A helix that exposes arginines beside a phenylalanine, a methionine and small alanines poses a mixed chemical problem: a binder has to cover nonpolar surface while accommodating long, positively charged side chains. Here that helix belongs to a DUF3303 domain-containing protein from Pseudonocardia, and the binder is a nanobody. All structures and binding outcomes below are computed predictions, with nothing measured in an assay.

Target sequence: MGQIYLQKFVYRDGATKADIDAAWAEAFRAMARTGNYGNVDKGVAHQKSLGSAWGGYVLIEVDDPDSFAAYQVFHMQNYGHVAHMTWEPVYDTDRVFAEAVAAAL

Starting nanobody: QVQLVESGGGLVQAGGSLRLSCAASRSNDRFLLVGWYRQAPGKQRELVADILSDGNIKYADSVKGRFTIARDNAKNTAYLQMNSLKPEDTAVYYCNALRRRSPGEVLWGQGTQVTVSS

Modelled complex:
Amino acid sequence: MGQIYLQKFVYRDGATKADIDAAWAEAFRAMARTGNYGNVDKGVAHQKSLGSAWGGYVLIEVDDPDSFAAYQVFHMQNYGHVAHMTWEPVYDTDRVFAEAVAAAL
Amino acid sequence: QVQLVESGGGLVQAGGSLRLSCAASRSNDRFLLVGWYRQAPGKQRELVADILSDGNIKYADSVKGRFTIARDNAKNTAYLQMNSLKPEDTAVYYCNALRRRSPGEVLWGQGTQVTVSS
């Protein structure tokens, strides 16, 4: 199993609607090509994204550090002018609880 | 269950034309993006053209001026008009789409063969 990251993105105060729309166009093209917003062929699995007026969240699972680095570089190059982004390692508590229950049986 | 269905492939002489269609099985879904990819034997799948819901279009350099992508939102269908076909255009053509209701789930068609004879 790979490492799950919660990505948070926050639109920069100076980002225009035109720049944000152009960045989302590139994100949709990356998603269509690879299944993730970072345009990575292997090693990054998109799970969910949630949006709001200020930005949003993306949940991904990453298999290896090189794939994660490529994902982050693509974001910096194509979206960094419109959003500040962070990635926090997290875990799936529902899966952890289900595995704990299965082990006790 | 939404499915994409390609049609319009076949055998054509070099210099000829074909029109590919890509339709969703459910009429109420809107596409955020529809794209056409192609894969020749032994090669990687490559983007041919895509169109976003705002009308923004991208073409591969190898098809610019010869291929035209369009969408009919009322019919939830996308088209690829392929003119001046070359033997190098021979491939299986796949459509894909992102839907408004589920943009994180990429839909792929099963593909349609285009064969361009010299």

Residues are numbered sequentially along each chain, without an antibody numbering scheme. In the starting model, all three binding loops (CDRs) meet the helix. Leu32 and Leu33 of CDR1, with Leu98 and Val106 of CDR3, cover the target's Phe28, Met31 and Ala32. CDR2 surrounds target Arg29 with Asp50, Leu52, Asn56 and Lys58, while the nanobody's framework Tyr37 rests against target Arg33.

Each round makes a substitution in the reference, the best design so far, and is judged against it.

## Round 1: L52F

With L52F in CDR2, predicted affinity rises. Leucine lies against target Ala25 and Arg29, and phenylalanine keeps both contacts while also reaching Phe28. Elsewhere, binder Pro103 settles against target Phe28, and binder Leu33 loses touch with Ala32. The larger ring probably covers this stretch of helix more fully. Phe52 is carried forward.

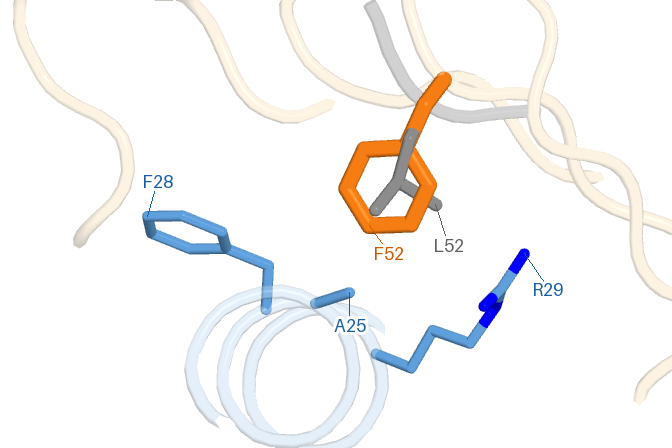
L52F beside target Ala25, Phe28 and Arg29, with the old side chain in gray, the new one in orange and target residues in blue. Throughout, dashed lines are the polar contacts of just the one model drawn; only those that persist from model to model count as bonds in the text.

## Round 2: S102D

S102D in CDR3 is predicted to be neutral. Neither serine nor aspartate makes a lasting contact with the target, so the added negative charge apparently finds no partner, despite the arginines on the helix. The reference keeps Ser102.

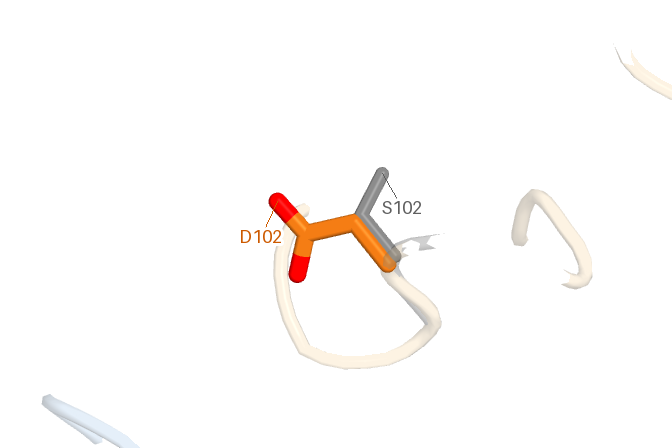
S102D, with no target residue near enough to draw.

## Round 3: F52V

Predicted affinity falls with F52V. Where phenylalanine spans target Ala25, Phe28 and Arg29, the short, branched valine reaches only Ala25. Binder Asn56 gains contact with Ala25, but Pro103 comes away from Phe28. The order of phenylalanine, leucine and valine in reach suggests why the ring does best, and it stays.

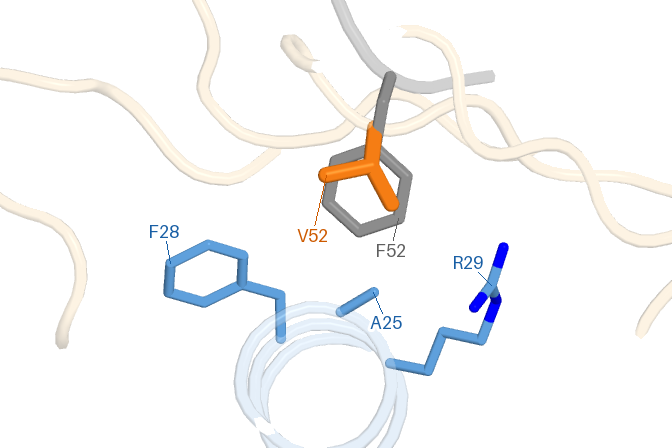
F52V with target Ala25, Phe28 and Arg29.

## Round 4: D50N

D50N in CDR2 is predicted to be strongly deleterious. Asp50 lies against target Arg29 and forms a salt bridge with it. Asparagine is nearly the same size but uncharged, which points to the charge as the important feature. That remains an inference, since the variant cannot be placed reliably on the target.

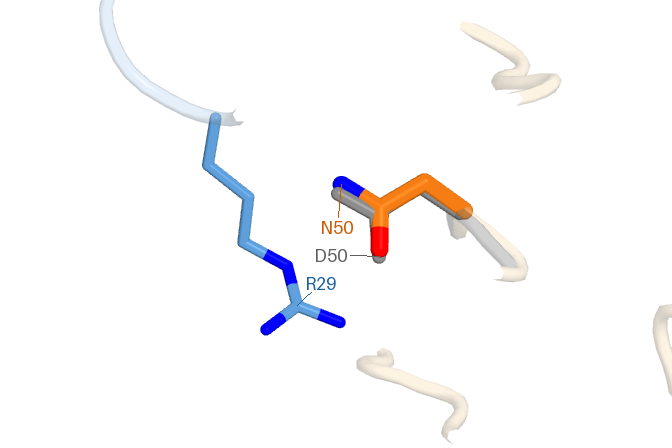
D50N overlaid on the reference pose, beside target Arg29.

## Round 5: N96K

N96K, at the base of CDR3, sends predicted affinity sharply down. Asparagine hydrogen-bonds to the backbone of target Ala32, and lysine bonds to the backbone of both Ala32 and Arg33, so the contacts alone do not explain the loss. A long, positive side chain may be costly to bury near Arg33. Asn96 is retained.

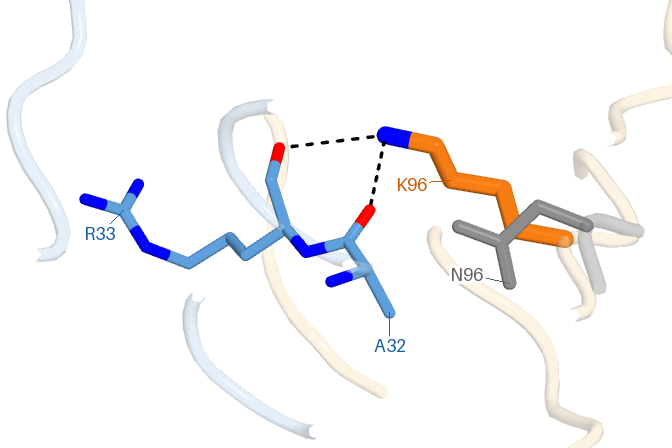
N96K with target Ala32 and Arg33.

## Round 6: V106P

V106P in CDR3 is predicted to be beneficial. Valine touches target Met31 and Ala32, whereas proline sits on Ala32 and on Gly35, in the loop beyond the helix. Binder Asn96 now also presses against Ala32 and framework Trp108 meets Arg33, although Pro103 loosens from Phe28. Proline restricts the backbone and may hold CDR3 in a shape that suits the end of the helix. Pro106 joins Phe52 in the reference.

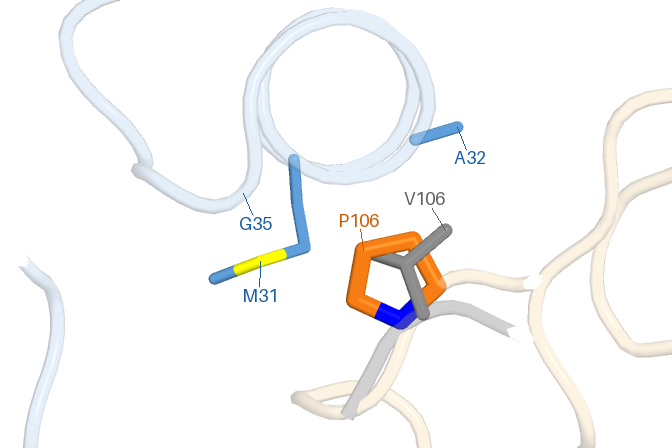
V106P with target Met31, Ala32 and Gly35.

## Round 7: P103V

P103V in CDR3 leaves predicted affinity about level. Pro103 only grazes target Phe28 and Met31, while valine makes firmer contact with Phe28. A new nonpolar contact need not bring a net gain, and the reference is unchanged.

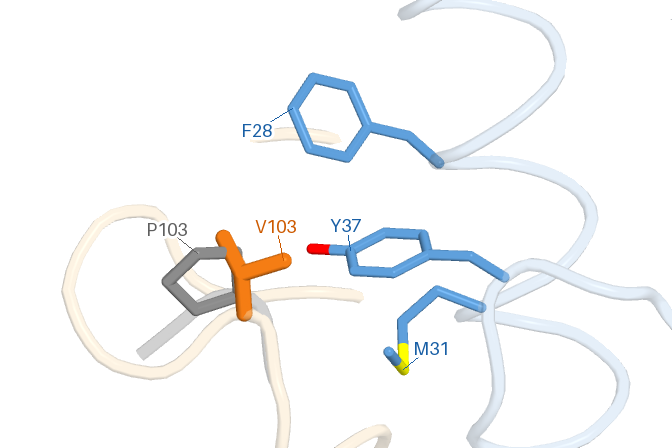
P103V with the target's Phe28, Met31 and Tyr37.

## Round 8: D50E

With D50E, predicted affinity falls. Glutamate keeps both the packing and the salt bridge with target Arg29, so no lost contact accounts for the result. Its extra methylene may make the pairing more strained or more costly to hold still. The penalty is smaller than for asparagine, consistent with charge mattering most and length second.

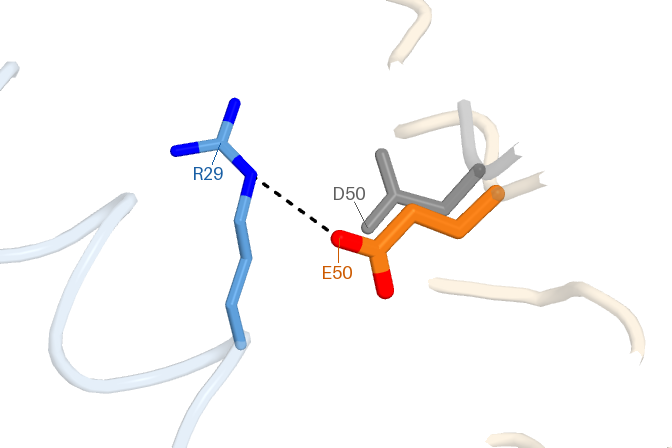
D50E beside target Arg29.

## Round 9: N28T

The CDR1 substitution N28T is predicted to be neutral. This binder position has no persistent contact with the target as either asparagine or threonine, which probably explains why exchanging small polar side chains matters little. Asn28 stays.

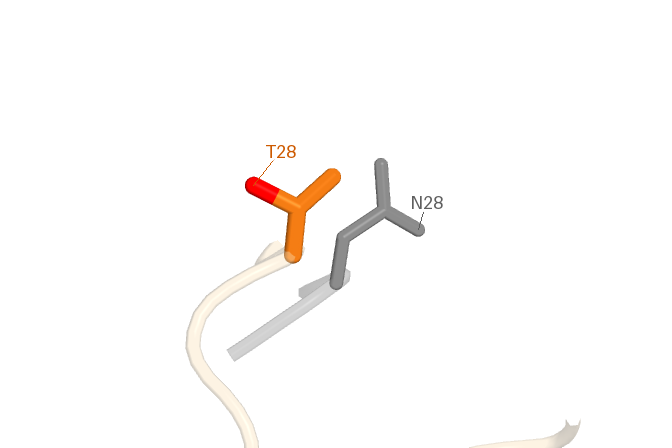
N28T, with no target residue within drawing range.

## Round 10: L33W

Predicted affinity falls steeply with L33W in CDR1. Leucine nestles against target Phe28 and Arg29, while tryptophan touches Arg29 and Ala32 and gives up Phe28. Binder Lys58 also stops packing against Arg29 and instead has its positive charge near the arginine's. The bulky indole seems to disturb the arrangement around Arg29, so the reference keeps leucine.

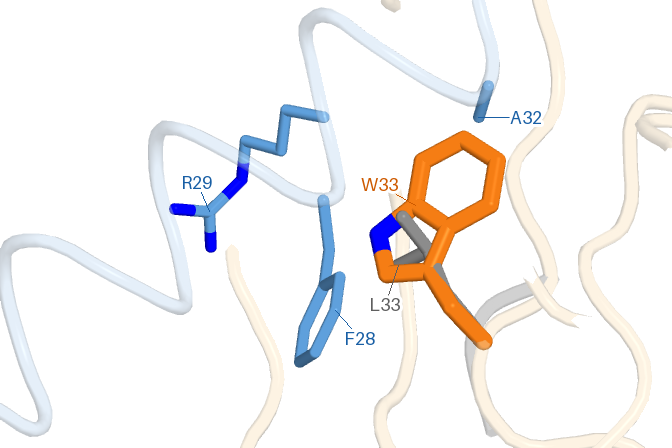
L33W with target Phe28, Arg29 and Ala32.

## Round 11: I57W

I57W in CDR2 makes no appreciable difference to predicted affinity. Isoleucine and tryptophan both merely brush target Arg29. The extra bulk appears to lie outside the interface, and it is not carried forward.

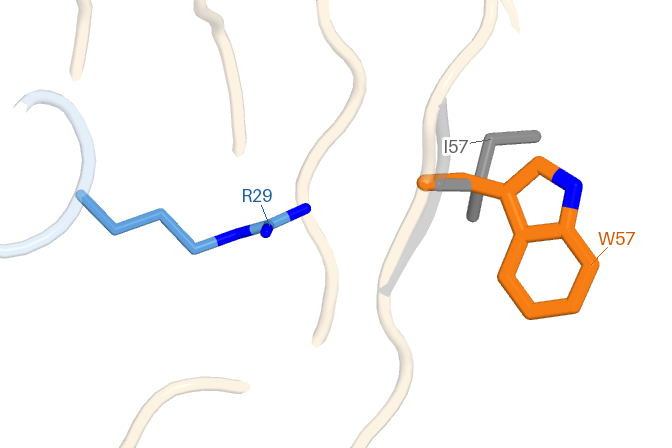
I57W beside target Arg29.

## Round 12: G104A

G104A in CDR3 is predicted to be deleterious. Glycine lightly touches target Met31 and His46, whereas alanine holds no steady contact. Binder Leu33 loses target Phe28, and Pro106 loses Gly35. Binder Lys58 gains a salt bridge to target Glu26 but also comes near the like charge of Arg29, and Trp108 gains a hydrogen bond to the Arg33 backbone. Such scattered changes suggest that one methyl group shifts how the nanobody sits. Gly104 remains.

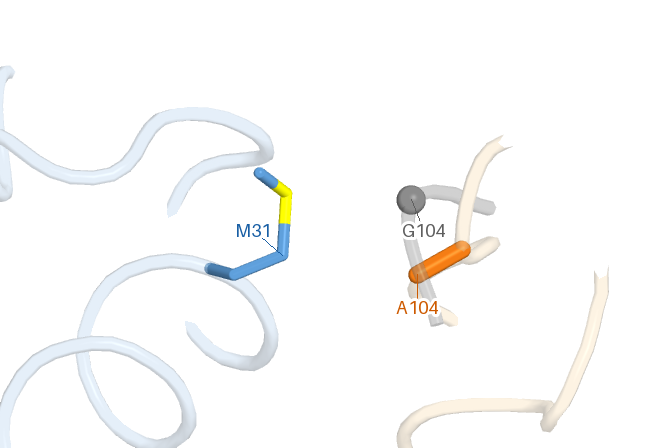
G104A beside target Met31.

## Round 13: D50Q

With D50Q, predicted affinity drops a long way. Glutamine has no charge to replace the salt bridge between Asp50 and target Arg29, and the model finds no trustworthy pose for it. Both amides fare much worse than aspartate, and glutamate less badly, strengthening the case for a negative charge here.

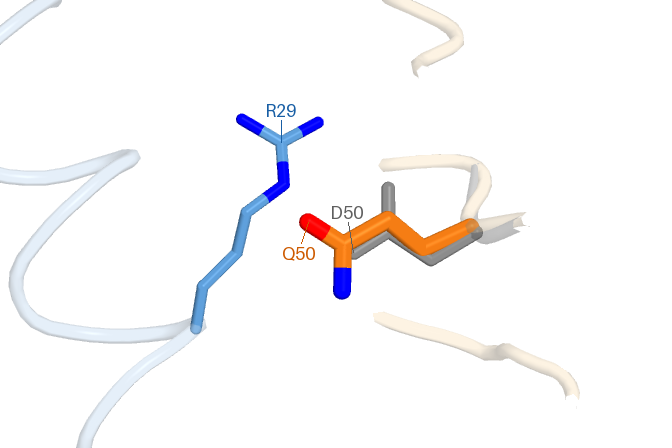
D50Q overlaid on the reference pose, beside target Arg29.

## Round 14: P103Y

P103Y is predicted to be neutral. Like valine, tyrosine turns proline's glancing touch on target Phe28 into real packing. Three quite different side chains perform alike, perhaps because other binder residues already cover much of that ring. The reference keeps Pro103.

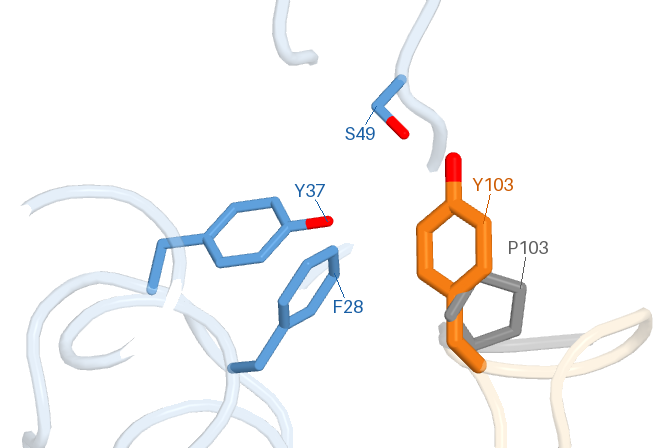
P103Y with the target's Phe28, Tyr37 and Ser49.

## Round 15: G104N

Predicted affinity holds steady with G104N. Asparagine packs against target Met31 and His46, which glycine only skims, and hydrogen-bonds to the target's Tyr37 and Ser49. These contacts may repay a cost of adding a side chain that alanine cannot offset. Alternatively, asparagine may better tolerate a backbone shape suited to glycine. With no net gain, Gly104 stays.

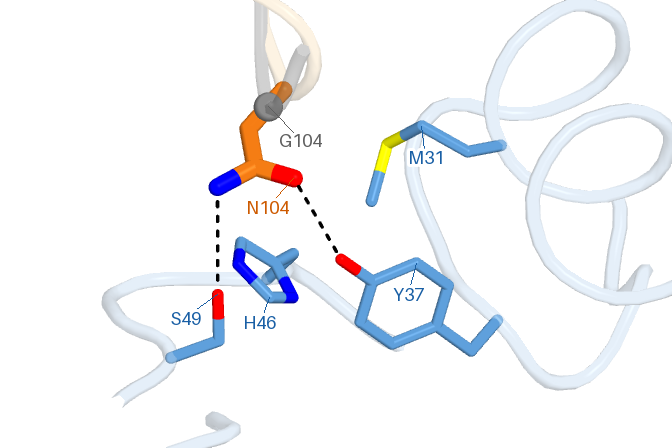
G104N with the target's Met31, Tyr37, His46 and Ser49.

## Round 16: N56D

N56D in CDR2 has essentially no effect on predicted affinity. In the reference, Asn56 makes only marginal contact with target Ala25 and Arg29. Aspartate just grazes Arg29 and forms no salt bridge, so simply placing an acid near the arginine seems insufficient. The substitution is not kept.

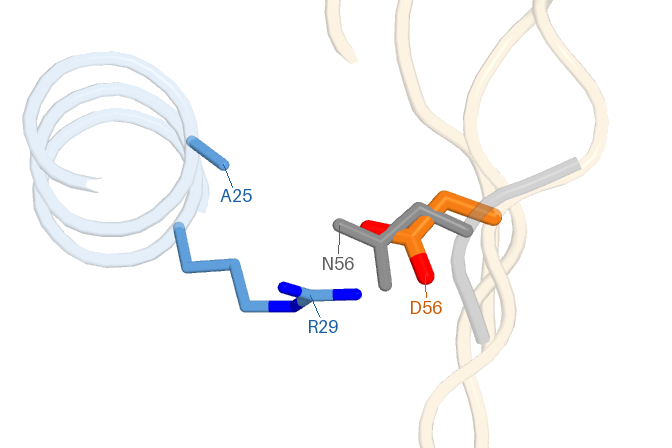
N56D with target Ala25 and Arg29.

## The resulting design

The best design is L52F+V106P, whose predicted affinity is far above that of the starting nanobody and whose interface is modelled with confidence.

Final sequence: QVQLVESGGGLVQAGGSLRLSCAASRSNDRFLLVGWYRQAPGKQRELVADIFSDGNIKYADSVKGRFTIARDNAKNTAYLQMNSLKPEDTAVYYCNALRRRSPGEPLWGQGTQVTVSS

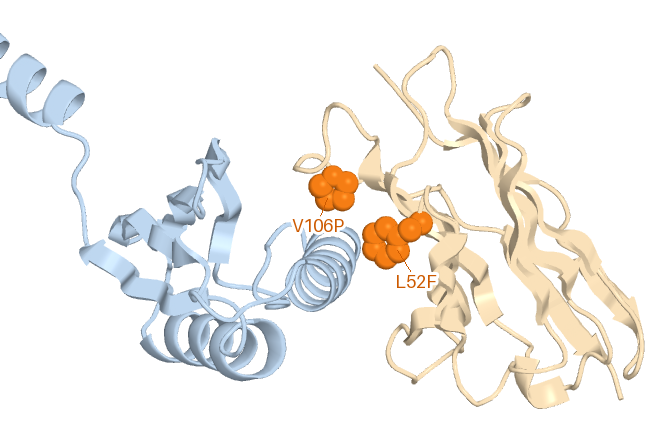
The final complex, with the target in pale blue, the binder in pale orange and the side chains changed by L52F+V106P as orange spheres.

## What this target wants

The predictions favor a short acid at binder position 50, paired with target Arg29, while Leu33, Phe52 and Lys58 pack around that arginine. They also favor fitted nonpolar cover for the helix. Phenylalanine is the best residue tried at 52, joining Leu32, Leu33 and Leu98 on target Phe28, and Leu98 extends over Met31 and Ala32. At the end of the helix, the preferred design has uncharged Asn96 bonding to the Ala32 backbone, Pro106 against Ala32 and Gly35, and the framework aromatics Tyr37 and Trp108 against target Arg33.

The substitutions tried at binder positions 28, 56, 57, 102 and 103 bring no predicted gain, even when they add contacts. The predictions argue against neutralizing or lengthening Asp50, shrinking Phe52, and placing tryptophan at 33, lysine at 96 or alanine at 104.